Designing a minibinder for an Anaerofustis acyl-CoA thioester hydrolase

The surface covered on this target, a YbgC/YbaW family acyl-CoA thioester hydrolase from Anaerofustis, comprises the edge of a beta strand, part of a helix and several loop residues. The binding effects described here are predictions from computer-built interfaces, so neither structures nor outcomes are measured.

Target sequence: MKDYEHKARYHETDKMGIIHHSNYIKWYEDARINFMDILGISYKKMEEAQIISPVLEVRSEYKNMVYFDDTVIIHVDIVKYNGIRLELKYIITNKESGEIVNIGYSKHCFLHNGKIINLKKHAPNFHEMFLNASKSI

Starting binder, 85 residues: GKIYKLVLRYKGNIIADFEFDENGNLLSTRLRAAGLGDEDLAMVAAAEKYVLENDYVIEAASDGISEEFFEYAKEEVKEFLSIFQ

A model of the two together, with the target as the first chain:
């Protein structure tokens, strides 16, 4: 699976050229959308099935600074999936140096008409795709 | 190293926490939808909408934070949150 790449933009940095900490949360979102598209479980397909997957929690751990014009690689792992909850981990590395710059985590549920659902019962095709992806080697 | 923690409280609920080292470097953040009713879960982005309401309190959540450090850390938290506005 190809990891997501992001080139740090000038408007994402402070006046010293260092990426503002909150931008990592937006980078997680971009990487998550790309990851879901690759799996065939796009947010568009879920919305067409009237399923929304909101972010319940995000955690960011800042390990090293990212500067303007650096390229980072964002690797996404499923660390928990049970049909009701999805938990993802994001490992962000500097492409050139290979250093880990940030580690992120997000927790999600699935909603239909504003109510929490279990994909195993409500959308078994999506359930099997998430389940298979969670077992990848 | 000693870890200093600030929290963001909105309507009685802690919706974010921020951990700093003794030098004022931000080590981690956590943003959550805690304390909202089930009907609000579908509308929650991490902290973004609560920042727009500007109805939150920033509090020290660990011992030993000097007034000077707290004022510094509080401004760092406000800067972090400004990207969501």
């Amino acid at each position: 699976m190809k990891d997501y790449e992001h080139k740090a933009r000038y408007h994402e940095t402070d006046k010293m050229g260092i990426i503002h900490h909150s931008n990592y949360i937006k980078w997680y979102e971009d990487a998550r959308i790309n990851f879901m598209d690759i799996l065939g479980i796009s947010y568009k397909k879920m919305e067409e099935a009237q399923i929304i997957s909101p972010v319940l929690e995000v955690r960011s751990e800042y390990k090293n600074m990212v500067y303007f014009d650096d390229t980072v690689i964002i690797h996404v792992d499923i660390v928990k999936y049970n049909g009701i909850r999805l938990e993802l981990k994001y490992i962000i590395t500097n492409k050139e140096s290979g250093e880990i710059v940030n580690i992120g985590y997000s927790k999600h549920c699935f909603l239909h008409n504003g109510k929490i659902i279990n994909l195993k019962k409500h959308a078994p095709n999506f359930h099997e795709m998430f389940l298979n992806a969670s077992k990848s080697i | 190293g000693k870890i200093y923690k600030l929290v963001l409280r909105y309507k009685g609920n802690i919706i974010a926490d921020f951990e700093f080292d003794e030098n004022g470097n931000l080590l981690s953040t956590r943003l959550r939808a805690a304390g909202l009713g089930d009907e609000d879960l579908a509308m929650v982005a991490a902290a973004e909408k609560y920042v727009l309401e500007n109805d939150y309190v920033i509090e020290a959540a660990s011992d030993g934070i000097s007034e000077e450090f707290f004022e510094y850390a509080k401004e760092e938290v406000k800067e972090f949150l400004s990207i969501f506005q």

At the start, the binder's third strand pairs through backbone hydrogen bonds with the target strand running from Leu56 to Tyr62, while its second helix rests against the target helix. Each variant is made from, and compared with, the parent sequence, meaning the best design so far.

Problem. What happens when binder Leu31, in the third strand, goes to Asp and Ala33, in the following loop, to Tyr?

Solution. The variant scores far below the parent sequence. Leu31 lies against target Ile25 and Val58, and the backbones of Leu31 and Ala33 bond to target Val58 and Leu56. The variant has no reliable pose. A charge among nonpolar residues or crowding by the tyrosine ring could be responsible.

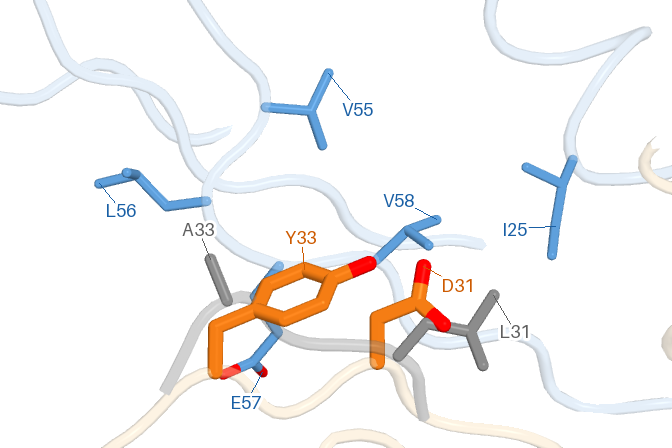
Leu31 to Asp and Ala33 to Tyr are laid onto the parent pose, with old side chains gray, new ones orange and target residues, including Ile25, Leu56 and Val58, blue. In every panel, a dashed line is a polar contact in that particular model; the text goes by what most predictions agree on, which may be fewer bonds.

Problem. How does the binder fare with Leu31 to Trp and, in its second helix, Phe84 to Leu?

Solution. The predicted loss is large, and the binder cannot be placed with confidence. Phe84 only grazes target Ile25, so suspicion falls on position 31, though neither replacement is tested alone. Tryptophan is nonpolar but may be too large for the space beside target Ile25 and Val58.

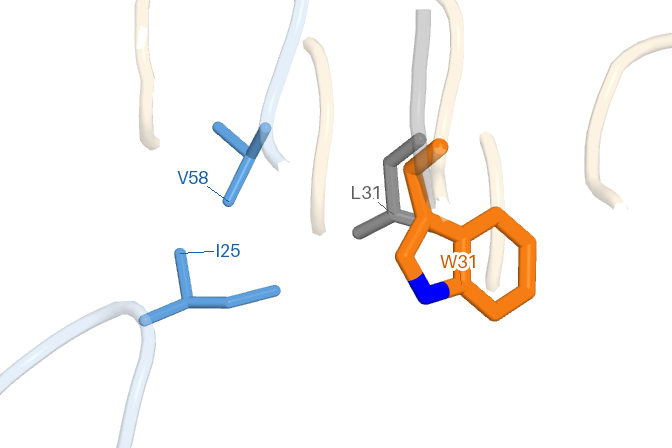
Leu31 to Trp is shown with target Ile25 and Val58.

Problem. Binder Leu26, in the loop before the third strand, goes to Lys, and Arg32, within that strand, to Leu. What follows?

Solution. By the model, this variant is far less likely to bind. In the parent sequence Leu26 meets target His21 and Tyr62, and Arg32 meets target Glu57. No dependable pose emerges. Lysine may suit those rings poorly, or the acidic Glu57 may need a positive neighbor.

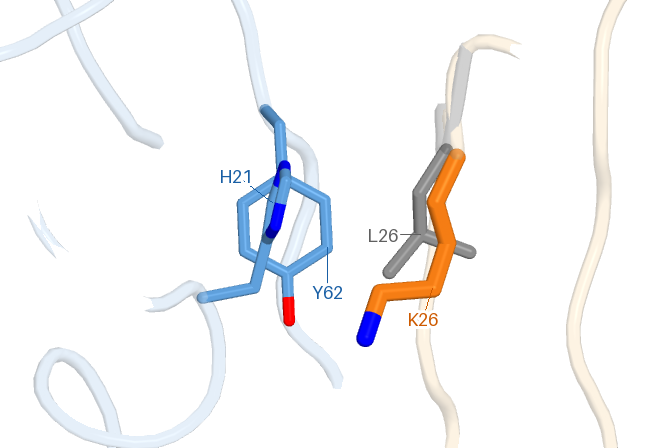
Leu26 to Lys is laid onto the parent pose near target His21 and Tyr62.

Problem. What if binder Leu26 goes to Val and the third-strand residue Thr29 to Val?

Solution. The variant underperforms in silico. Val26 still touches target His21 and Tyr62, and binder Ala33 gains packing against target Leu56. Val29 keeps the backbone bond to target Ser60 but, lacking threonine's hydroxyl, loses the hydrogen bond to Tyr62. That is a plausible cause, though the shorter side chain at 26 may contribute.

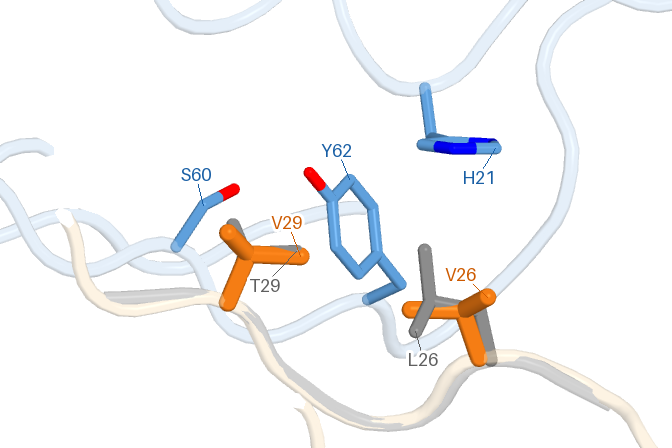
Thr29 to Val and Leu26 to Val appear with target His21, Ser60 and Tyr62.

Problem. What comes of Val44 to Ala in the binder's first helix and Ile83 to Ala in its second?

Solution. The pair is computed to be unfavorable. Ile83 rests on target Ser22, Asn23 and Lys26, whereas alanine scarcely reaches Ser22 and Lys26. Position 44 loses its faint contact with target Val55. These losses probably outweigh new packing between binder Ala33 and target Leu56.

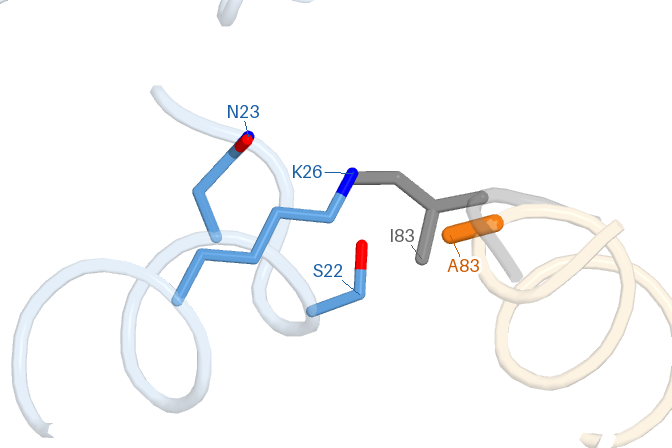
Ile83 to Ala is shown beside target Ser22, Asn23 and Lys26.

Problem. What is the effect of binder Arg32 to Glu together with Glu79 to Asp in the second helix?

Solution. The result is a large predicted loss, with no trustworthy pose. Glu79 only skims target His20, and aspartate keeps its charge. The replacement at 32 reverses a charge next to target Glu57, so repulsion between two acids is a reasonable but unproven explanation.

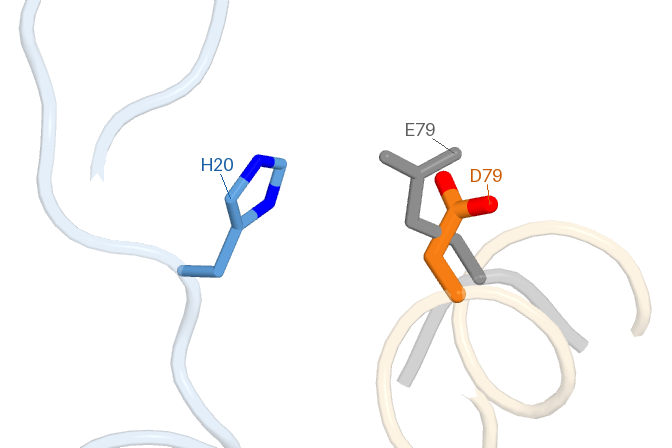
Glu79 to Asp is laid onto the parent pose near target His20.

Problem. In the loop before the binder's first helix, Leu41 goes to Ile and Ala42 to Lys. How does this compare?

Solution. It scores about level with the parent sequence, which is retained. Leu41 brushes target Pro54, Leu56, Leu111 and Ile116, while Ile41 settles on Leu56 alone, as does binder Ala33. Lys42 gives up alanine's light touch on Pro54. These small changes may cancel.

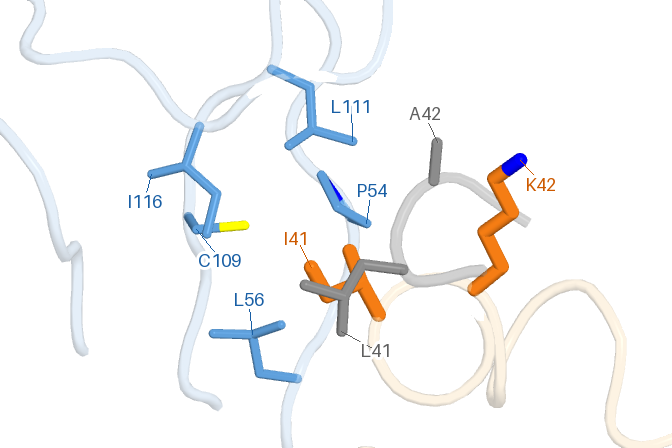
Leu41 to Ile and Ala42 to Lys appear with target Pro54, Leu56, Leu111 and Ile116.

Problem. Binder Glu19, in the second strand, goes to Arg, along with Ala33 to Arg and Glu79 to Asp. What results?

Solution. The variant underperforms in silico by a wide margin, and its placement is uncertain. Glu19 and Glu79 have only marginal contacts, with target Arg59 and His20 respectively, while Ala33 bonds to the backbone of target Leu56. Arginine, like tyrosine earlier, may be too bulky at 33, but the replacements cannot be separated.

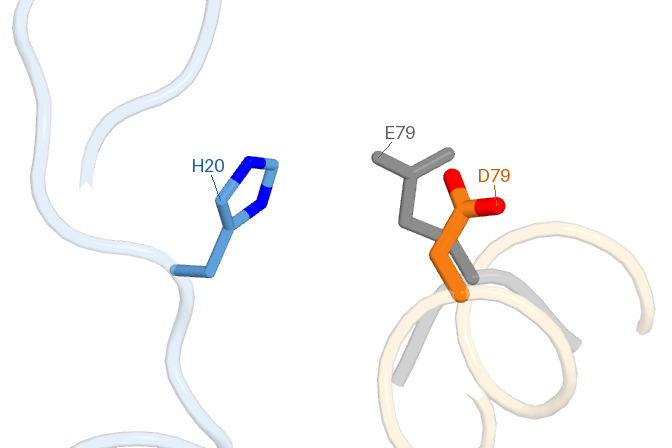
Glu79 to Asp is overlaid on the parent pose beside target His20.

Problem. How do Ala42 to Leu and Met43 to Asp, both in the loop before the binder's first helix, affect the design?

Solution. They bring a predicted gain, and both enter the parent sequence. Where alanine hardly reached target Pro54, Leu42 lies against Pro54 and Leu111. Met43 had no stable contact, but Asp43 meets target Pro54 and Val55 and hydrogen bonds to the Val55 backbone. Binder Val44 now adds packing and a backbone bond to Val55, and binder Ala33 rests on target Leu56. Together the replacements appear to extend the pairing along the target's edge while covering a nonpolar patch.

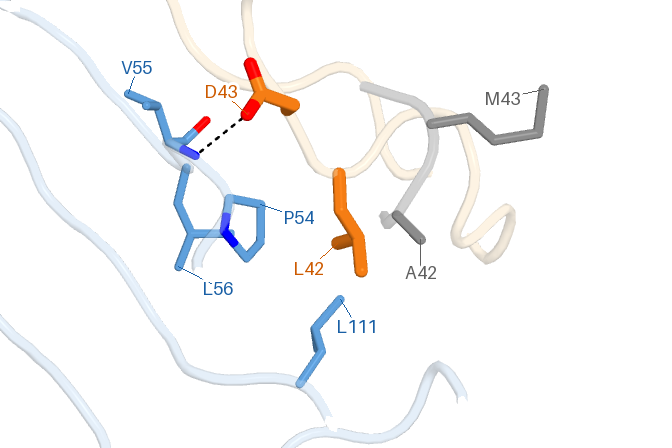
Ala42 to Leu and Met43 to Asp are shown with target Pro54, Val55, Leu56 and Leu111, the old binder laid onto the new pose.

Problem. What follows from binder Leu26 to Glu, Leu42 to Lys and Glu79 to Asp?

Solution. The set is computed to be roughly neutral and is not kept. Glu26 stays against target His21 and Tyr62 and adds a hydrogen bond to His21. Lys42 leaves target Pro54, keeps Leu111 and bonds to the backbone of Gly114. Asp79 now hydrogen bonds to target His20, and binder Glu19 forms a salt bridge with target Arg59. Polar groups must shed water to pair up, which may explain why the added bonds bring no net benefit.

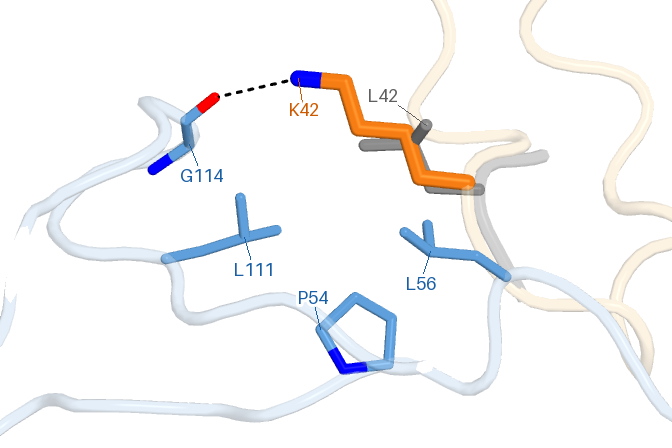
Leu42 to Lys appears with target Pro54, Leu56, Leu111 and Gly114.

Problem. In the loop before the binder's first helix, Glu39 goes to Trp and Asp43 to Tyr. What is the outcome?

Solution. The variant scores far below the parent sequence. Trp39 reaches target Leu56 and Leu111, where glutamate only grazed Gly114, and Tyr43 lies against target Ile25, Val55 and Val58. However, the hydrogen bonds from binder 43 and 44 to the Val55 backbone vanish, as does the packing of Val44 on Val55 and of Leu42 on Leu111. The large rings seem to make their contacts at the expense of the loop's fit.

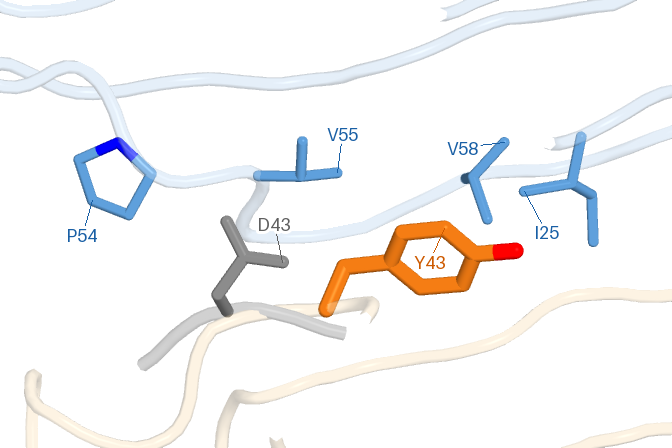
Asp43 to Tyr is shown with target Ile25, Pro54, Val55 and Val58.

Problem. How does the binder respond to Leu26 to Tyr and Glu39 to Lys?

Solution. It is much less likely to bind, by the model. Tyr26 touches target His21 and Tyr62 just as leucine does, and Lys39 loses only a faint contact with target Gly114. The contacts do not explain a drop this large.

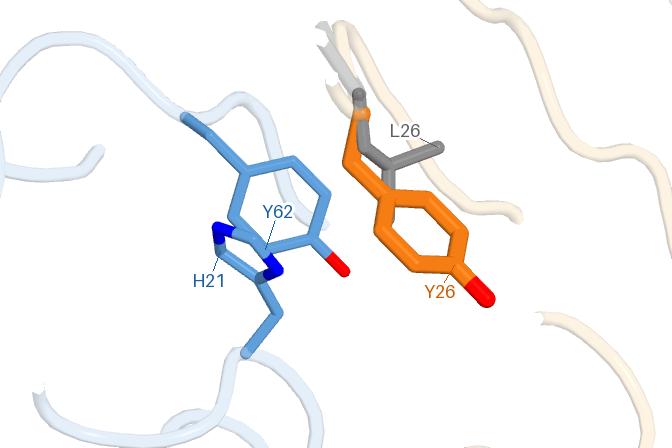
Leu26 to Tyr appears beside target His21 and Tyr62.

Problem. What happens with binder Glu39 to Pro and, in the first helix, Glu53 to Ser?

Solution. This variant outperforms the parent sequence in silico, and both replacements are carried forward. Pro39 sits against target Gly114, which glutamate scarcely reached, and its rigid ring may steady the loop. Position 53 has no lasting target contact before or after, though an indirect contribution is possible.

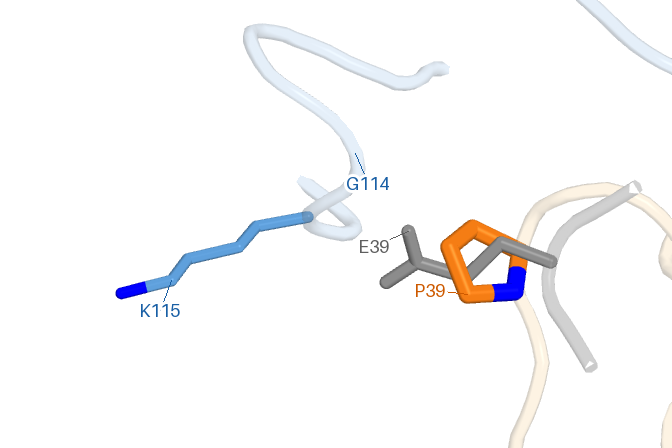
Glu39 to Pro is shown with target Gly114 and Lys115.

Problem. Binder Leu42 goes to Met, with Glu48 to Met in the first helix and Val77 to Ile in the second. How does the variant compare?

Solution. The combination is computed to be favorable and becomes the parent sequence. Leu42, by now against target Pro54, Leu56 and Leu111, gives way to a methionine touching Leu56, Leu111 and Ile116, while binder Asp43 loses its packing on target Val55. The longer, flexible side chain may fit this nonpolar patch better. Positions 48 and 77 have no stable target contact in either design but could act through the binder's fold.

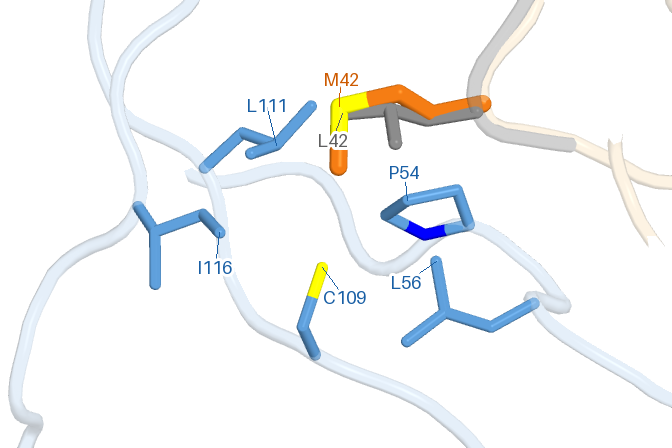
Leu42 to Met appears with target Pro54, Leu56, Leu111 and Ile116.

Problem. What comes of binder Leu26 to Phe and Phe84 to Trp?

Solution. A large predicted loss follows, and the binder adopts a different pose. Position 26 leaves target His21 and Tyr62 for target Ile84 and Asn118. Binder position 84, formerly just brushing target Ile25, now meets target Leu56, Arg85, Cys109 and Ile116. The larger rings may fit the original arrangement poorly.

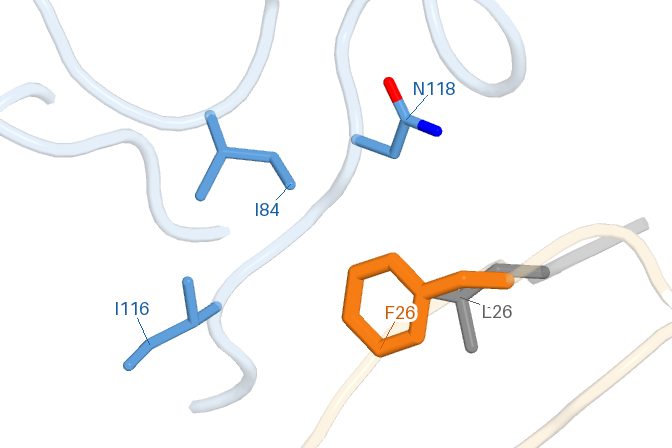
Leu26 to Phe is shown with target Ile84, Ile116 and Asn118, the old binder laid onto the new pose.

Problem. What is the effect of Ser28 to Asn in the binder's third strand and Phe80 to Asp in its second helix?

Solution. The variant scores below the parent sequence. Position 28 touches target Glu61 either way. Phe80 covers target His21, Ser22 and Ile25, whereas Asp80 offers only a hydrogen bond to the Ser22 backbone, probably too little to make up for the lost ring.

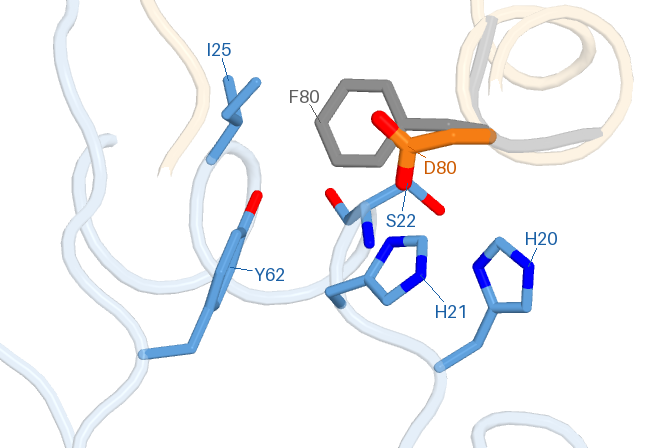
Phe80 to Asp appears with target residues including His21, Ser22 and Ile25.

The best design overall scores far above the start and has a confidently predicted interface. It carries Glu39 to Pro, Ala42 to Met, Met43 to Asp, Glu48 to Met, Glu53 to Ser and Val77 to Ile.

Final binder: GKIYKLVLRYKGNIIADFEFDENGNLLSTRLRAAGLGDPDLMDVAAAMKYVLSNDYVIEAASDGISEEFFEYAKEEIKEFLSIFQ

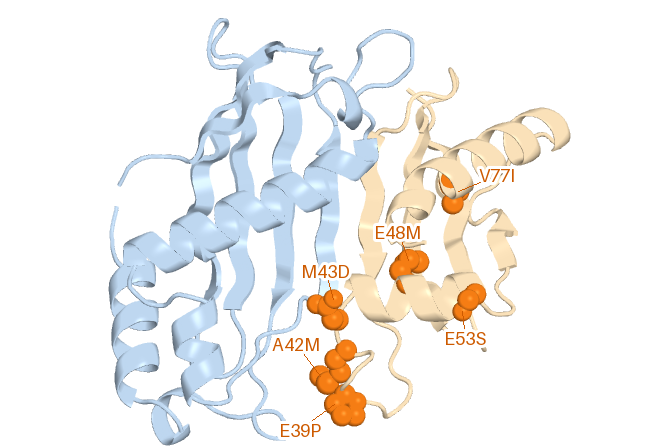
The final complex is shown with the target pale blue, the binder pale orange and the side chains that differ from the start as orange spheres.

The predictions favor a binder whose backbone, at positions 27, 29, 31 and 33, pairs with the target strand from Leu56 to Tyr62. Because replacements came in groups, the side-chain preferences are inferences. They point to leucine at 26 beside target His21 and Tyr62, threonine at 29 to bond with Tyr62, a medium nonpolar residue at 31 against target Val58, arginine at 32 facing target Glu57, and a small residue at 33. Binder Phe80 and Ile83 supply nonpolar cover for the target helix.

Every predicted gain includes a change in the loop before the binder's first helix. There the model favors proline at 39 against target Gly114, methionine or leucine at 42 on the patch around target Leu56 and Leu111, and aspartate at 43, which joins binder Val44 in bonding to the backbone of target Val55. It disfavors variants with an acid at 31, 32 or 80, or with large aromatic rings at 26, 31, 33, 39 or 43.